# Tuning an antibody against a zinc ribbon protein

The target is a Zn-ribbon-containing protein from Methanopyri.

Target sequence: MSLRCPRCGGPVRPSLDRLECEECEWSKELRSRPRKDTRLKWMKEYARRFLREEFDDCGVSEVIVRGPRGKGAGYLAATVYVDDHHKAIGKDGSRVKEVEEKLETLADELGVPPVRITVHPSSALGRR

Starting antibody Fv, numbered sequentially along each chain: VH: QVQLQQSGPGLVKPSQTLSLTCAISGDSITSEYTTWNWIRQSPSRGLEWLGRIAVDWLNYNDYALSVKSRITINPDTSKNQFSLQLNSVTPEDTAVYYCARINYGSTPALDIWGQGTLVTVSS VL: DIQMTQSPSSLSASVGDRVTITCRASQTIKKLLAWYQQKPGKAPKLLIYAASSLQSGVPSRFSGSGSGTDFTLTISSLQPEDFATYYCQQYYGPWTFGQGTKVEIK

Backbone model:
């Protein structure tokens, strides 16, 4: 199931036992706990949408979420392409770290790897 | 260029099943972010949403509480169509029936409607 | 269920007039409201979504405003082709429509 609300099109927050719309009254109880591959897909989709909204003031061109990567449990690699690269990163990387912490709660609830964010200028889009 | 073309009988006897089909052209019933809806309109009740399906993720469906015990909406992906079945009809089910689309990738509202089918429930 | 009440139920106006139709929700629906136009024998046509966003291809004389419980559709300069019934629809809860406002051209 897509993480877009079928009633209003708004963002849906997943959990182990339900899907809840963040904009309207819609929710759906899950009959069984979702498998890990489903939880990974949901985390990636949620993160992609969340990051577009969080960095909207920086001019987001694209958000790509891949993984898991790295050793052990790893991490989900989120790449955010923006027009205002410095504004997105913040002083000493503080904005990126703050946004990663906001996503960590959901990653923990779903039992999936945390999201790590890399910010690139929009001009870098399409070179990969 | 997206068009919804409805078909089905316009007269149904009480206690029988109302059955309509909505054929989709210019779009796919499996399109991402898309729901396929049935709405009806009568002078006494106005516009009423009946239900929807989304073919992504196990043919998600959702039905209005007032008809939930009697309604079924099914996709037919091979024909690019979806159907409405409403069981045990009464004269109160007499209405113009519409199929309609939402694509949440563009507009979070019913942007494409079928032409409408008057269904009369009468002996 | 969220009830949608339109006002007035009908109105008559002349070409060129500014027409205002209101829609009131029985509880807050934020901005999750759409407006539709319906002409006799035709399916409804989307005009406005998200309370104020104009659908592509809809003339700019149509505008929408409001949030919470009170919403307005405005036609800034009524044209002969605007003779129709107008419906609001909320999509915050289980979908419901207003009863309609019939606009007649004098």
């Amino acid at each position: 199931m897509s993480l877009r609300c079928p009633r209003c099109g708004g963002p849906v927050r997943p959990s182990l036992d339900r899907l809840e719309c963040e904009e309207c009254e819609w929710s759906k109880e899950l009959r069984s706990r979702p498998r890990k591959d489903t939880r990974l897909k949901w985390m990636k989709e949620y993160a992609r949408r969340f990051l577009r909204e969080e960095f909207d003031d920086c001019g987001v061109s694209e958000v790509i979420v891949r993984g898991p990567r790295g050793k052990g449990a790893g991490y989900l690699a989120a790449t955010v392409y923006v027009d205002d690269h410095h504004k997105a990163i913040g002083k000493d990387g503080s904005r990126v770290k703050e946004v990663e912490e906001k996503l960590e709660t959901l990653a923990d609830e779903l039992g999936v790897p945390p999201v790590r964010i890399t910010v690139h200028p929009s001009s870098a889009l399409g070179r990969r | 260029q997206v068009q919804l073309q409805q078909s089905g009988p316009g007269l149904v006897k009480p206690s029988q099943t109302l059955s309509l089909t909505c054929a989709i052209s210019g779009d796919s019933i499996t399109s991402e972010y898309t729901t396929w809806n049935w709405i009806r309109q009568s002078p006494s009740r106005g516009l009423e949403w009946l239900g929807r399906i989304a073919v992504d993720w196990l043919n998600y469906n959702d039905y209005a509480l007032s008809v939930k015990s009697r309604i079924t909406i099914n996709p037919d992906t091979s024909k690019n169509q979806f159907s409405l079945q409403l069981n045990s009809v009464t004269p109160e089910d007499t209405a113009v029936y519409y199929c309609a689309r939402i694509n949440y990738g563009s507009t979070p509202a019913l942007d494409i409607w079928g032409q409408g089918t008057l269904v009369t429930v009468s002996s | 269920d969220i009830q949608m009440t339109q006002s007035p139920s009908s109105l008559s106006a002349s070409v060129g007039d500014r027409v205002t139709i209101t829609c009131r929700a029985s509880q807050t629906i934020k901005k999750l409201l759409a407006w539709y136009q319906q002409k006799p024998g035709k399916a409804p046509k989307l005009l406005i979504y998200a309370a104020s966003s104009l659908q592509s291809g809809v003339p700019s004389r149509f505008s929408g405003s409001g949030s919470g419980t009170d919403f307005t559709l405005t036609i800034s300069s009524l044209q002969p082709e605007d003779f129709a019934t107008y419906y609001c629809q909320q999509y915050y809860g289980p979908w419901t429509f207003g009863q309609g406002t019939k606009v007649e051209i004098k």

All structures and outcomes here are computed predictions, untested by experiment.

## Mutant 1: VH Y33D

Is VH Y33D predicted to bind more poorly than the starting design?

Result: No, it is predicted to bind better.

In CDR-H1, VH Y33 rests against target R4. Aspartate keeps that contact and adds a salt bridge, while VH Y104 also reaches the arginine. Pairing opposite charges probably explains the gain. This mutant becomes the parent, the design on which further changes are made.

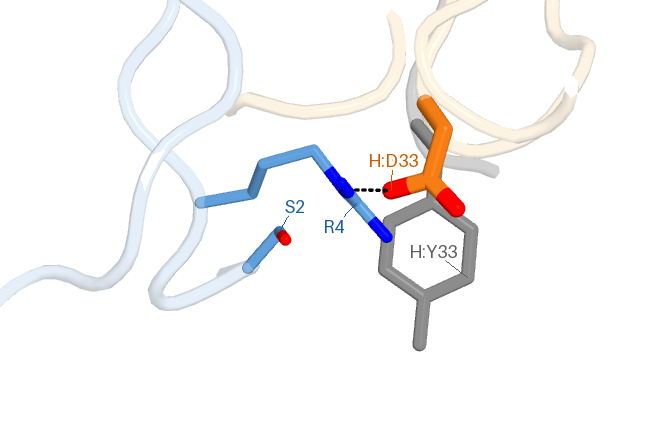
VH Y33D beside target S2 and R4, with the old side chain gray, the new one orange and target residues blue. Dashes in these pictures mark polar contacts in a single prediction; only those that persist from model to model count as bonds in the text.

## Mutant 2: VH D33Y + VH L58Y

After VH D33Y + VH L58Y, does predicted binding go down?

Result: Yes, it falls below the parent's.

Restoring tyrosine removes the salt bridge to target R4, and VH Y104 loses touch with that arginine. In CDR-H2, VH L58 has no steady contact, and its replacement only grazes target M1, apparently too little to compensate. The parent stays.

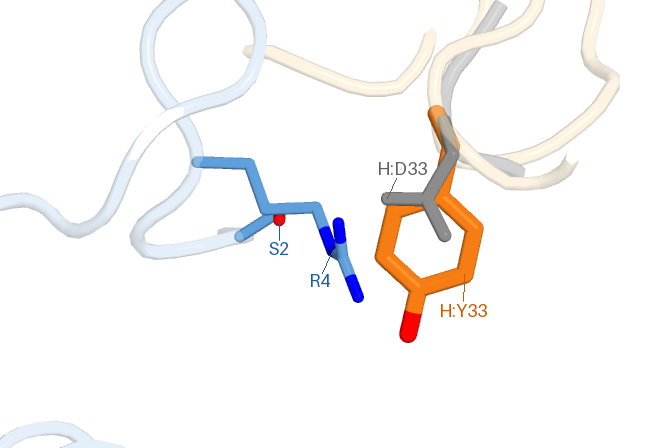
VH D33Y beside target S2 and R4.

## Mutant 3: VH D33F + VH L58D

Say we introduce VH D33F + VH L58D. Gain, loss, or no real change?

Result: No real change in predicted binding.

VH F33 gives up the salt bridge but lies against target S2 and R4, while VH D58 just brushes target M1. Either the new packing or the added charge could offset the lost bridge. Neither change is kept.

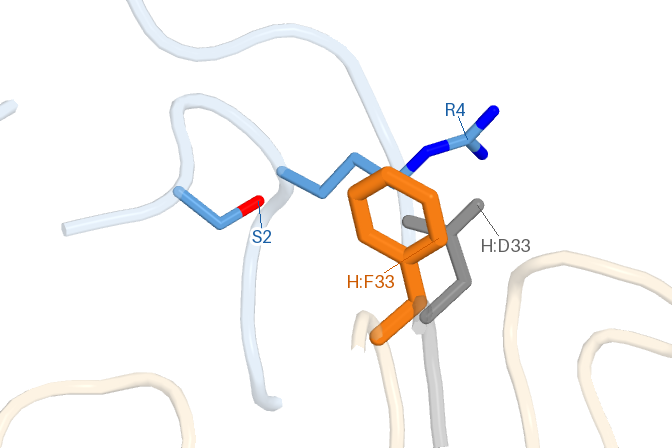
VH D33F near target S2 and R4.

## Mutant 4: VL G93W

Does VL G93W make a poorer binder than the parent?

Result: Yes, a far poorer one in the prediction.

In CDR-L3, the backbone of VL G93 hydrogen-bonds to target R7. Tryptophan trades that bond for packing. VH D62 gains a salt bridge to the arginine, but VH T35 loses target P6, and VH Y60 stops packing against target W26 and K28. The bulk seems to disturb the surrounding interface, so glycine stays.

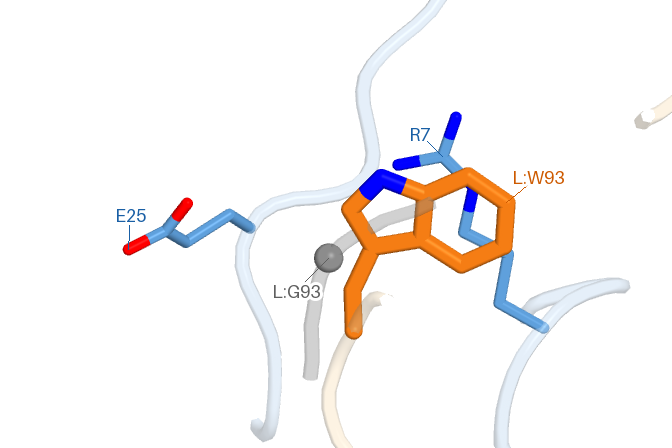
VL G93W with target R7 and E25.

## Mutant 5: VL L32P

Does predicted binding drop after VL L32P?

Result: Yes, it drops.

VL L32, in CDR-L1, sits against target C24, whereas proline only skims target E23. Nearby VL K30 also loses its hydrogen bond to that glutamate's backbone. Proline's shorter reach and constrained backbone probably suit this loop poorly, and leucine is retained.

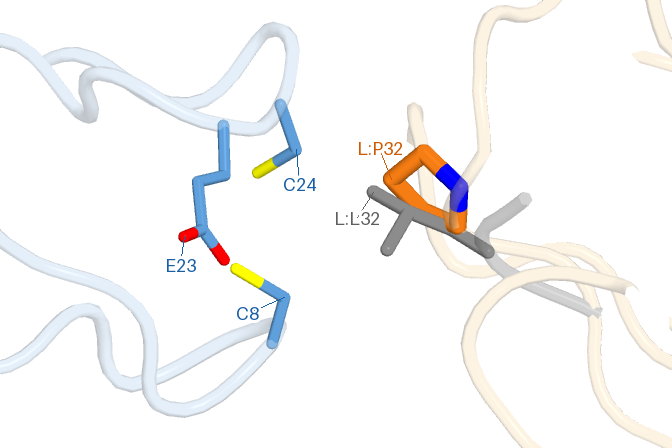
VL L32P with target C8, E23 and C24.

## Mutant 6: VL Y91W + VL Y92F

Suppose we build in VL Y91W + VL Y92F. Gain, loss, or neither?

Result: A predicted loss.

In CDR-L3, VL Y91 packs against target C8, but tryptophan makes only glancing contacts. VL F92 preserves the packing on target C24 and E25 and the backbone bond to E25, and even adds contacts with target R7 and E23. That casts suspicion on the tryptophan, although neither change is tested alone. Both are dropped.

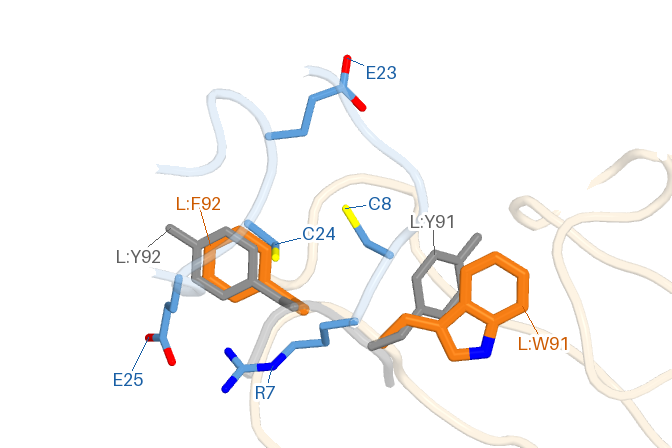
VL Y91W + VL Y92F with target R7, C8, E23, C24 and E25.

## Mutant 7: VH Y60F + VL G93P

Is VH Y60F + VL G93P a weaker binder than the parent?

Result: Yes, it is predicted to be much weaker.

Without its hydroxyl, VH residue 60 in CDR-H2 loses the hydrogen bond to target W26. VL P93 packs against the target but lacks glycine's backbone bond to target R7. CDR-L1 also lets go of target E23, C24 and E25. Either change could be responsible, and neither is kept.

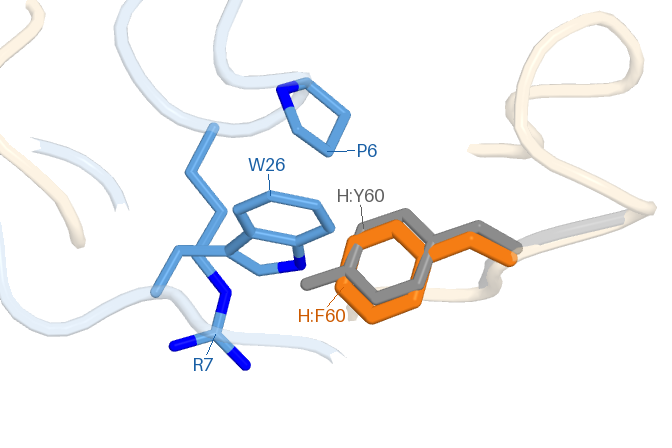
VH Y60F with target P6, R7 and W26, the old binder laid onto the new pose.

## Mutant 8: VH Y60D + VL W95D

After VH Y60D + VL W95D, does predicted binding decline?

Result: No, it rises instead.

VH D60 exchanges tyrosine's contacts with target P6 and W26 for a salt bridge to target K28. In CDR-L3, VL W95 packs against target R7 and bonds to its backbone, while aspartate hardly touches it. That arginine now pairs with framework residue VH D62. VH Y104 loses its hydrogen bonds to the target backbone but reaches target C5, and VH P108 meets target C8.

Acidic side chains plausibly suit these basic target residues, though the credit cannot be divided. Both changes enter the new parent.

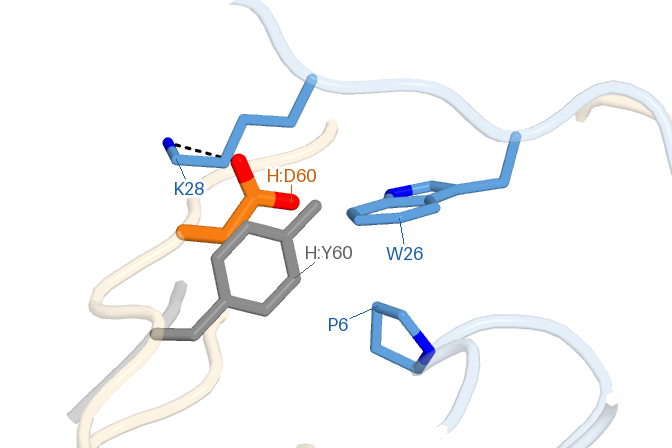
VH Y60D with target P6, W26 and K28.

## Mutant 9: VH W57F

Say we make VH W57F. Gain, loss, or no real change?

Result: No real change is predicted.

In CDR-H2, VH W57 lies against target M1 and L19, while phenylalanine touches target M1 and P6. Either ring seems adequate for this hydrophobic patch. The parent keeps tryptophan.

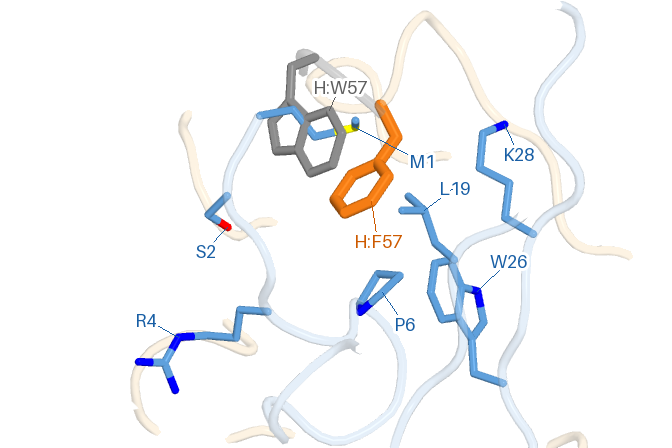
VH W57F among target residues including M1, P6 and L19.

## Mutant 10: VH L58W + VL Y92W

Does VH L58W + VL Y92W give a poorer binder?

Result: Yes, predicted binding is far poorer.

In the parent, VH L58 has no stable contact, while VL Y92 lies along target C24 and E25. The mutant cannot be placed reliably on the target, so contacts cannot explain the loss. Both changes are discarded.

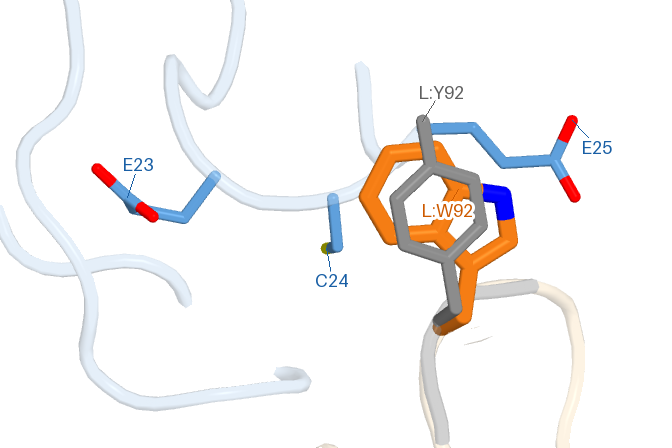
VL Y92W with target E23, C24 and E25.

## Mutant 11: VH W57F + VL K31S

Does predicted binding fall with VH W57F + VL K31S?

Result: No, it stays level.

Here VH F57 retains target M1 and L19 and adds P6 and W26. In CDR-L1, VL residue 31 makes no steady contact as lysine or serine. Broader contact brings no evident benefit, and the parent stands.

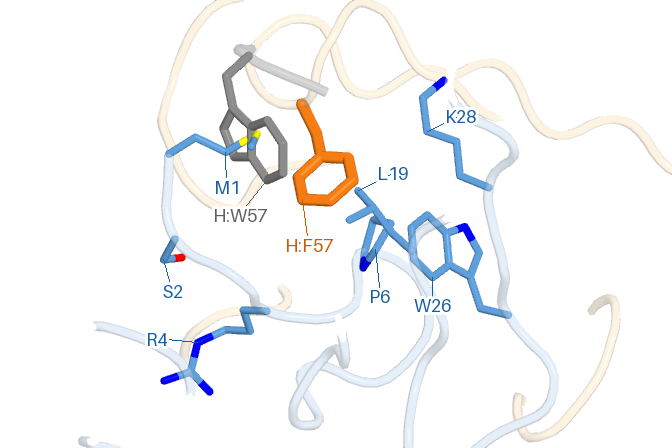
VH W57F among target residues including M1, P6, L19 and W26.

## Mutant 12: VH D33G + VH D60Y

Suppose we introduce VH D33G + VH D60Y. Gain, loss, or neither?

Result: Neither, as predicted binding is about the same.

In this parent, VH D33 hydrogen-bonds to target S2, a contact glycine loses. VH Y60 swaps the salt bridge with target K28 for its earlier contacts with target P6 and W26, and VH E32 picks up target M1. These exchanges may balance out. Both aspartates stay.

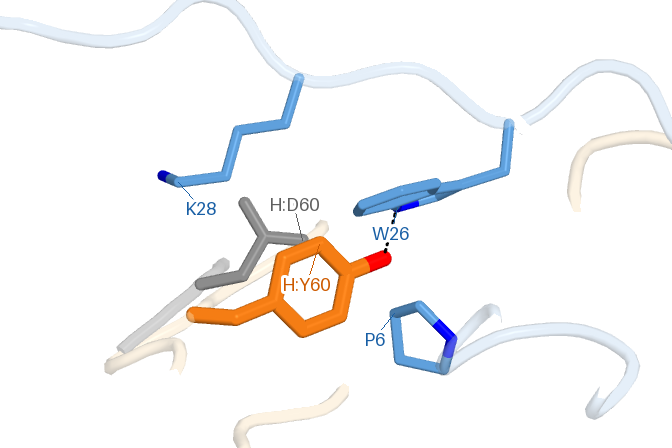
VH D60Y with target P6, W26 and K28.

## Mutant 13: VH W57F + VL Y92Q

Is VH W57F + VL Y92Q a weaker binder than the parent?

Result: Yes, it is predicted to be weaker.

VH F57 moves from target M1 and L19 to P6 and W26. VL Q92 keeps tyrosine's contacts with target C24 and E25, including the backbone bond. Since VH W57F alone is neutral, glutamine is the likelier cause, though its contacts do not show why. Neither change is kept.

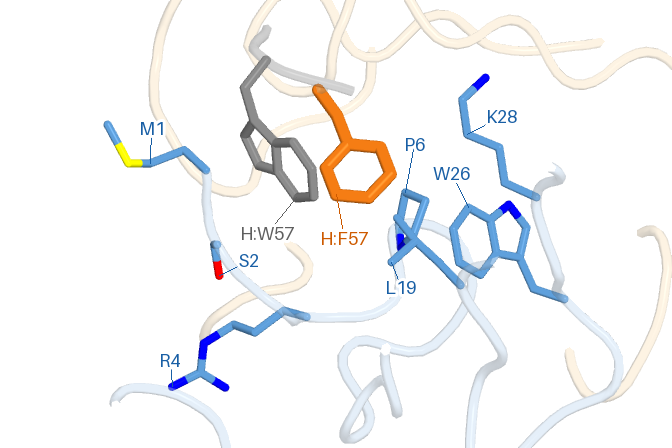
VH W57F near target residues including M1, P6, L19 and W26.

## Mutant 14: VH D111G

After VH D111G, does predicted binding go down?

Result: Yes, it goes down.

Neither residue at this CDR-H3 position steadily touches the target. Elsewhere, VH D60 loses packing against target K28, and VH D33 gains it against target R4. Glycine may loosen the loop, but the contacts leave the cause unclear. Aspartate stays.

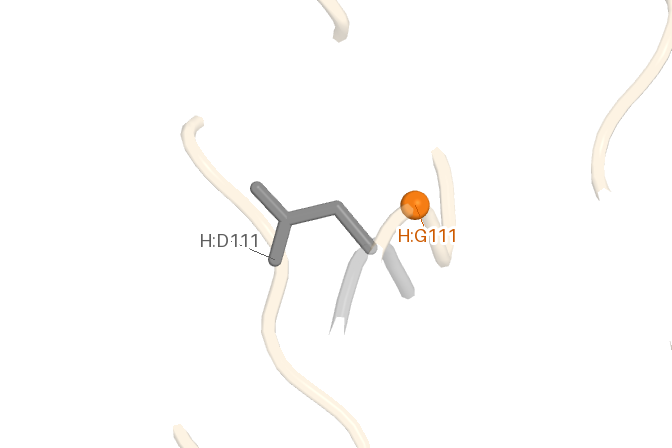
VH D111G, with no target residue close enough to draw.

## Mutant 15: VH D33Y + VH Y104G

Say we engineer VH D33Y + VH Y104G. Gain, loss, or no real change?

Result: A large predicted loss.

VH Y33 keeps the hydrogen bond to target S2 and packs against target S2 and R4. In CDR-H3, VH Y104 covers target R4, C5, P6 and G9, a surface glycine scarcely reaches. Losing that cover probably matters most, although the changes are not separated. The parent is retained.

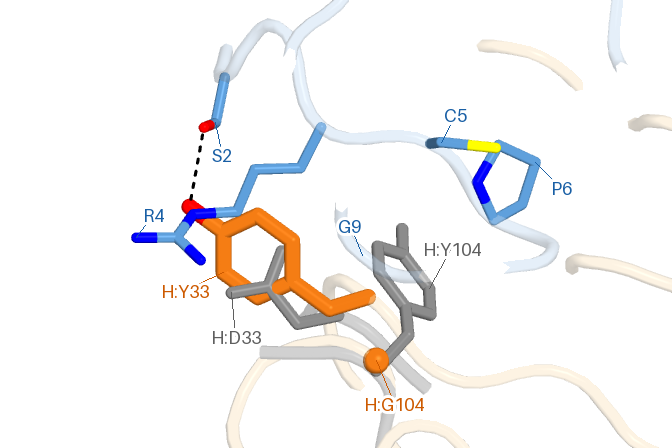
VH D33Y + VH Y104G with target S2, R4, C5, P6 and G9.

## Mutant 16: VH Y104T

Does VH Y104T make a poorer binder than the parent?

Result: No, an equivalent one in the prediction.

Threonine holds on to target P6 and G9 while giving up R4 and C5, and VH D33 now packs against that arginine. A smaller side chain apparently suffices here. With no gain, tyrosine stays.

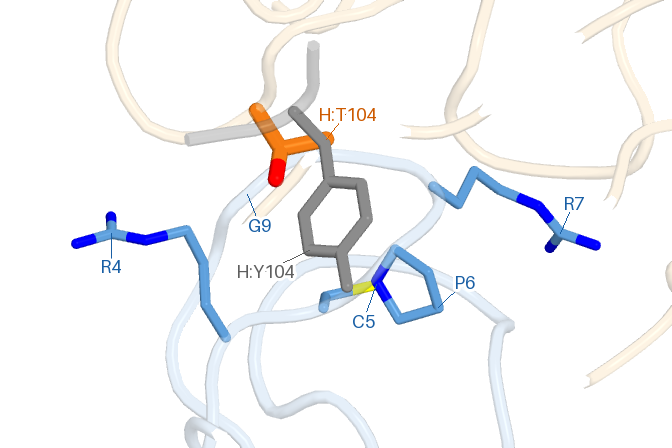
VH Y104T with target R4, C5, P6, R7 and G9.

## What this target wants

The best design is mutant 8, carrying VH Y33D + VH Y60D + VL W95D: VH: QVQLQQSGPGLVKPSQTLSLTCAISGDSITSEDTTWNWIRQSPSRGLEWLGRIAVDWLNDNDYALSVKSRITINPDTSKNQFSLQLNSVTPEDTAVYYCARINYGSTPALDIWGQGTLVTVSS VL: DIQMTQSPSSLSASVGDRVTITCRASQTIKKLLAWYQQKPGKAPKLLIYAASSLQSGVPSRFSGSGSGTDFTLTISSLQPEDFATYYCQQYYGPDTFGQGTKVEIK

It is predicted to bind better than the start, with moderate confidence in its interface.

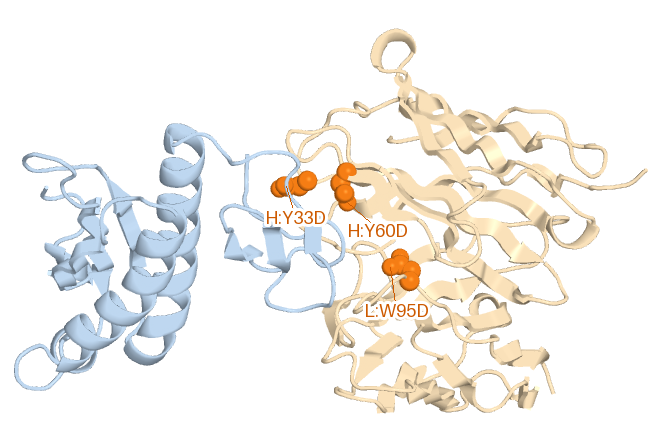
The final complex, with the target pale blue, the binder pale orange and side chains that differ from the start as orange spheres.

The predictions favor charge pairing: VH D60 with target K28, VH D62 with target R7, and VL K30 with target E23. Aspartate also helps at VH 33, though it ends up bonded to target S2, and replacing it together with VH D60 can be neutral.

For packing, they favor leucine at VL 32 and tyrosines at VL 91 and 92, along target C8, C24 and E25. VH 57 accepts tryptophan or phenylalanine, and VH 104 accepts tyrosine or threonine against target P6 and G9.

They argue against proline at VL 32, tryptophan at VL 93 and glycine at VH 111. On evidence from paired changes only, they also discourage tryptophan at VL 91 or 92, glutamine at VL 92, proline at VL 93 and glycine at VH 104.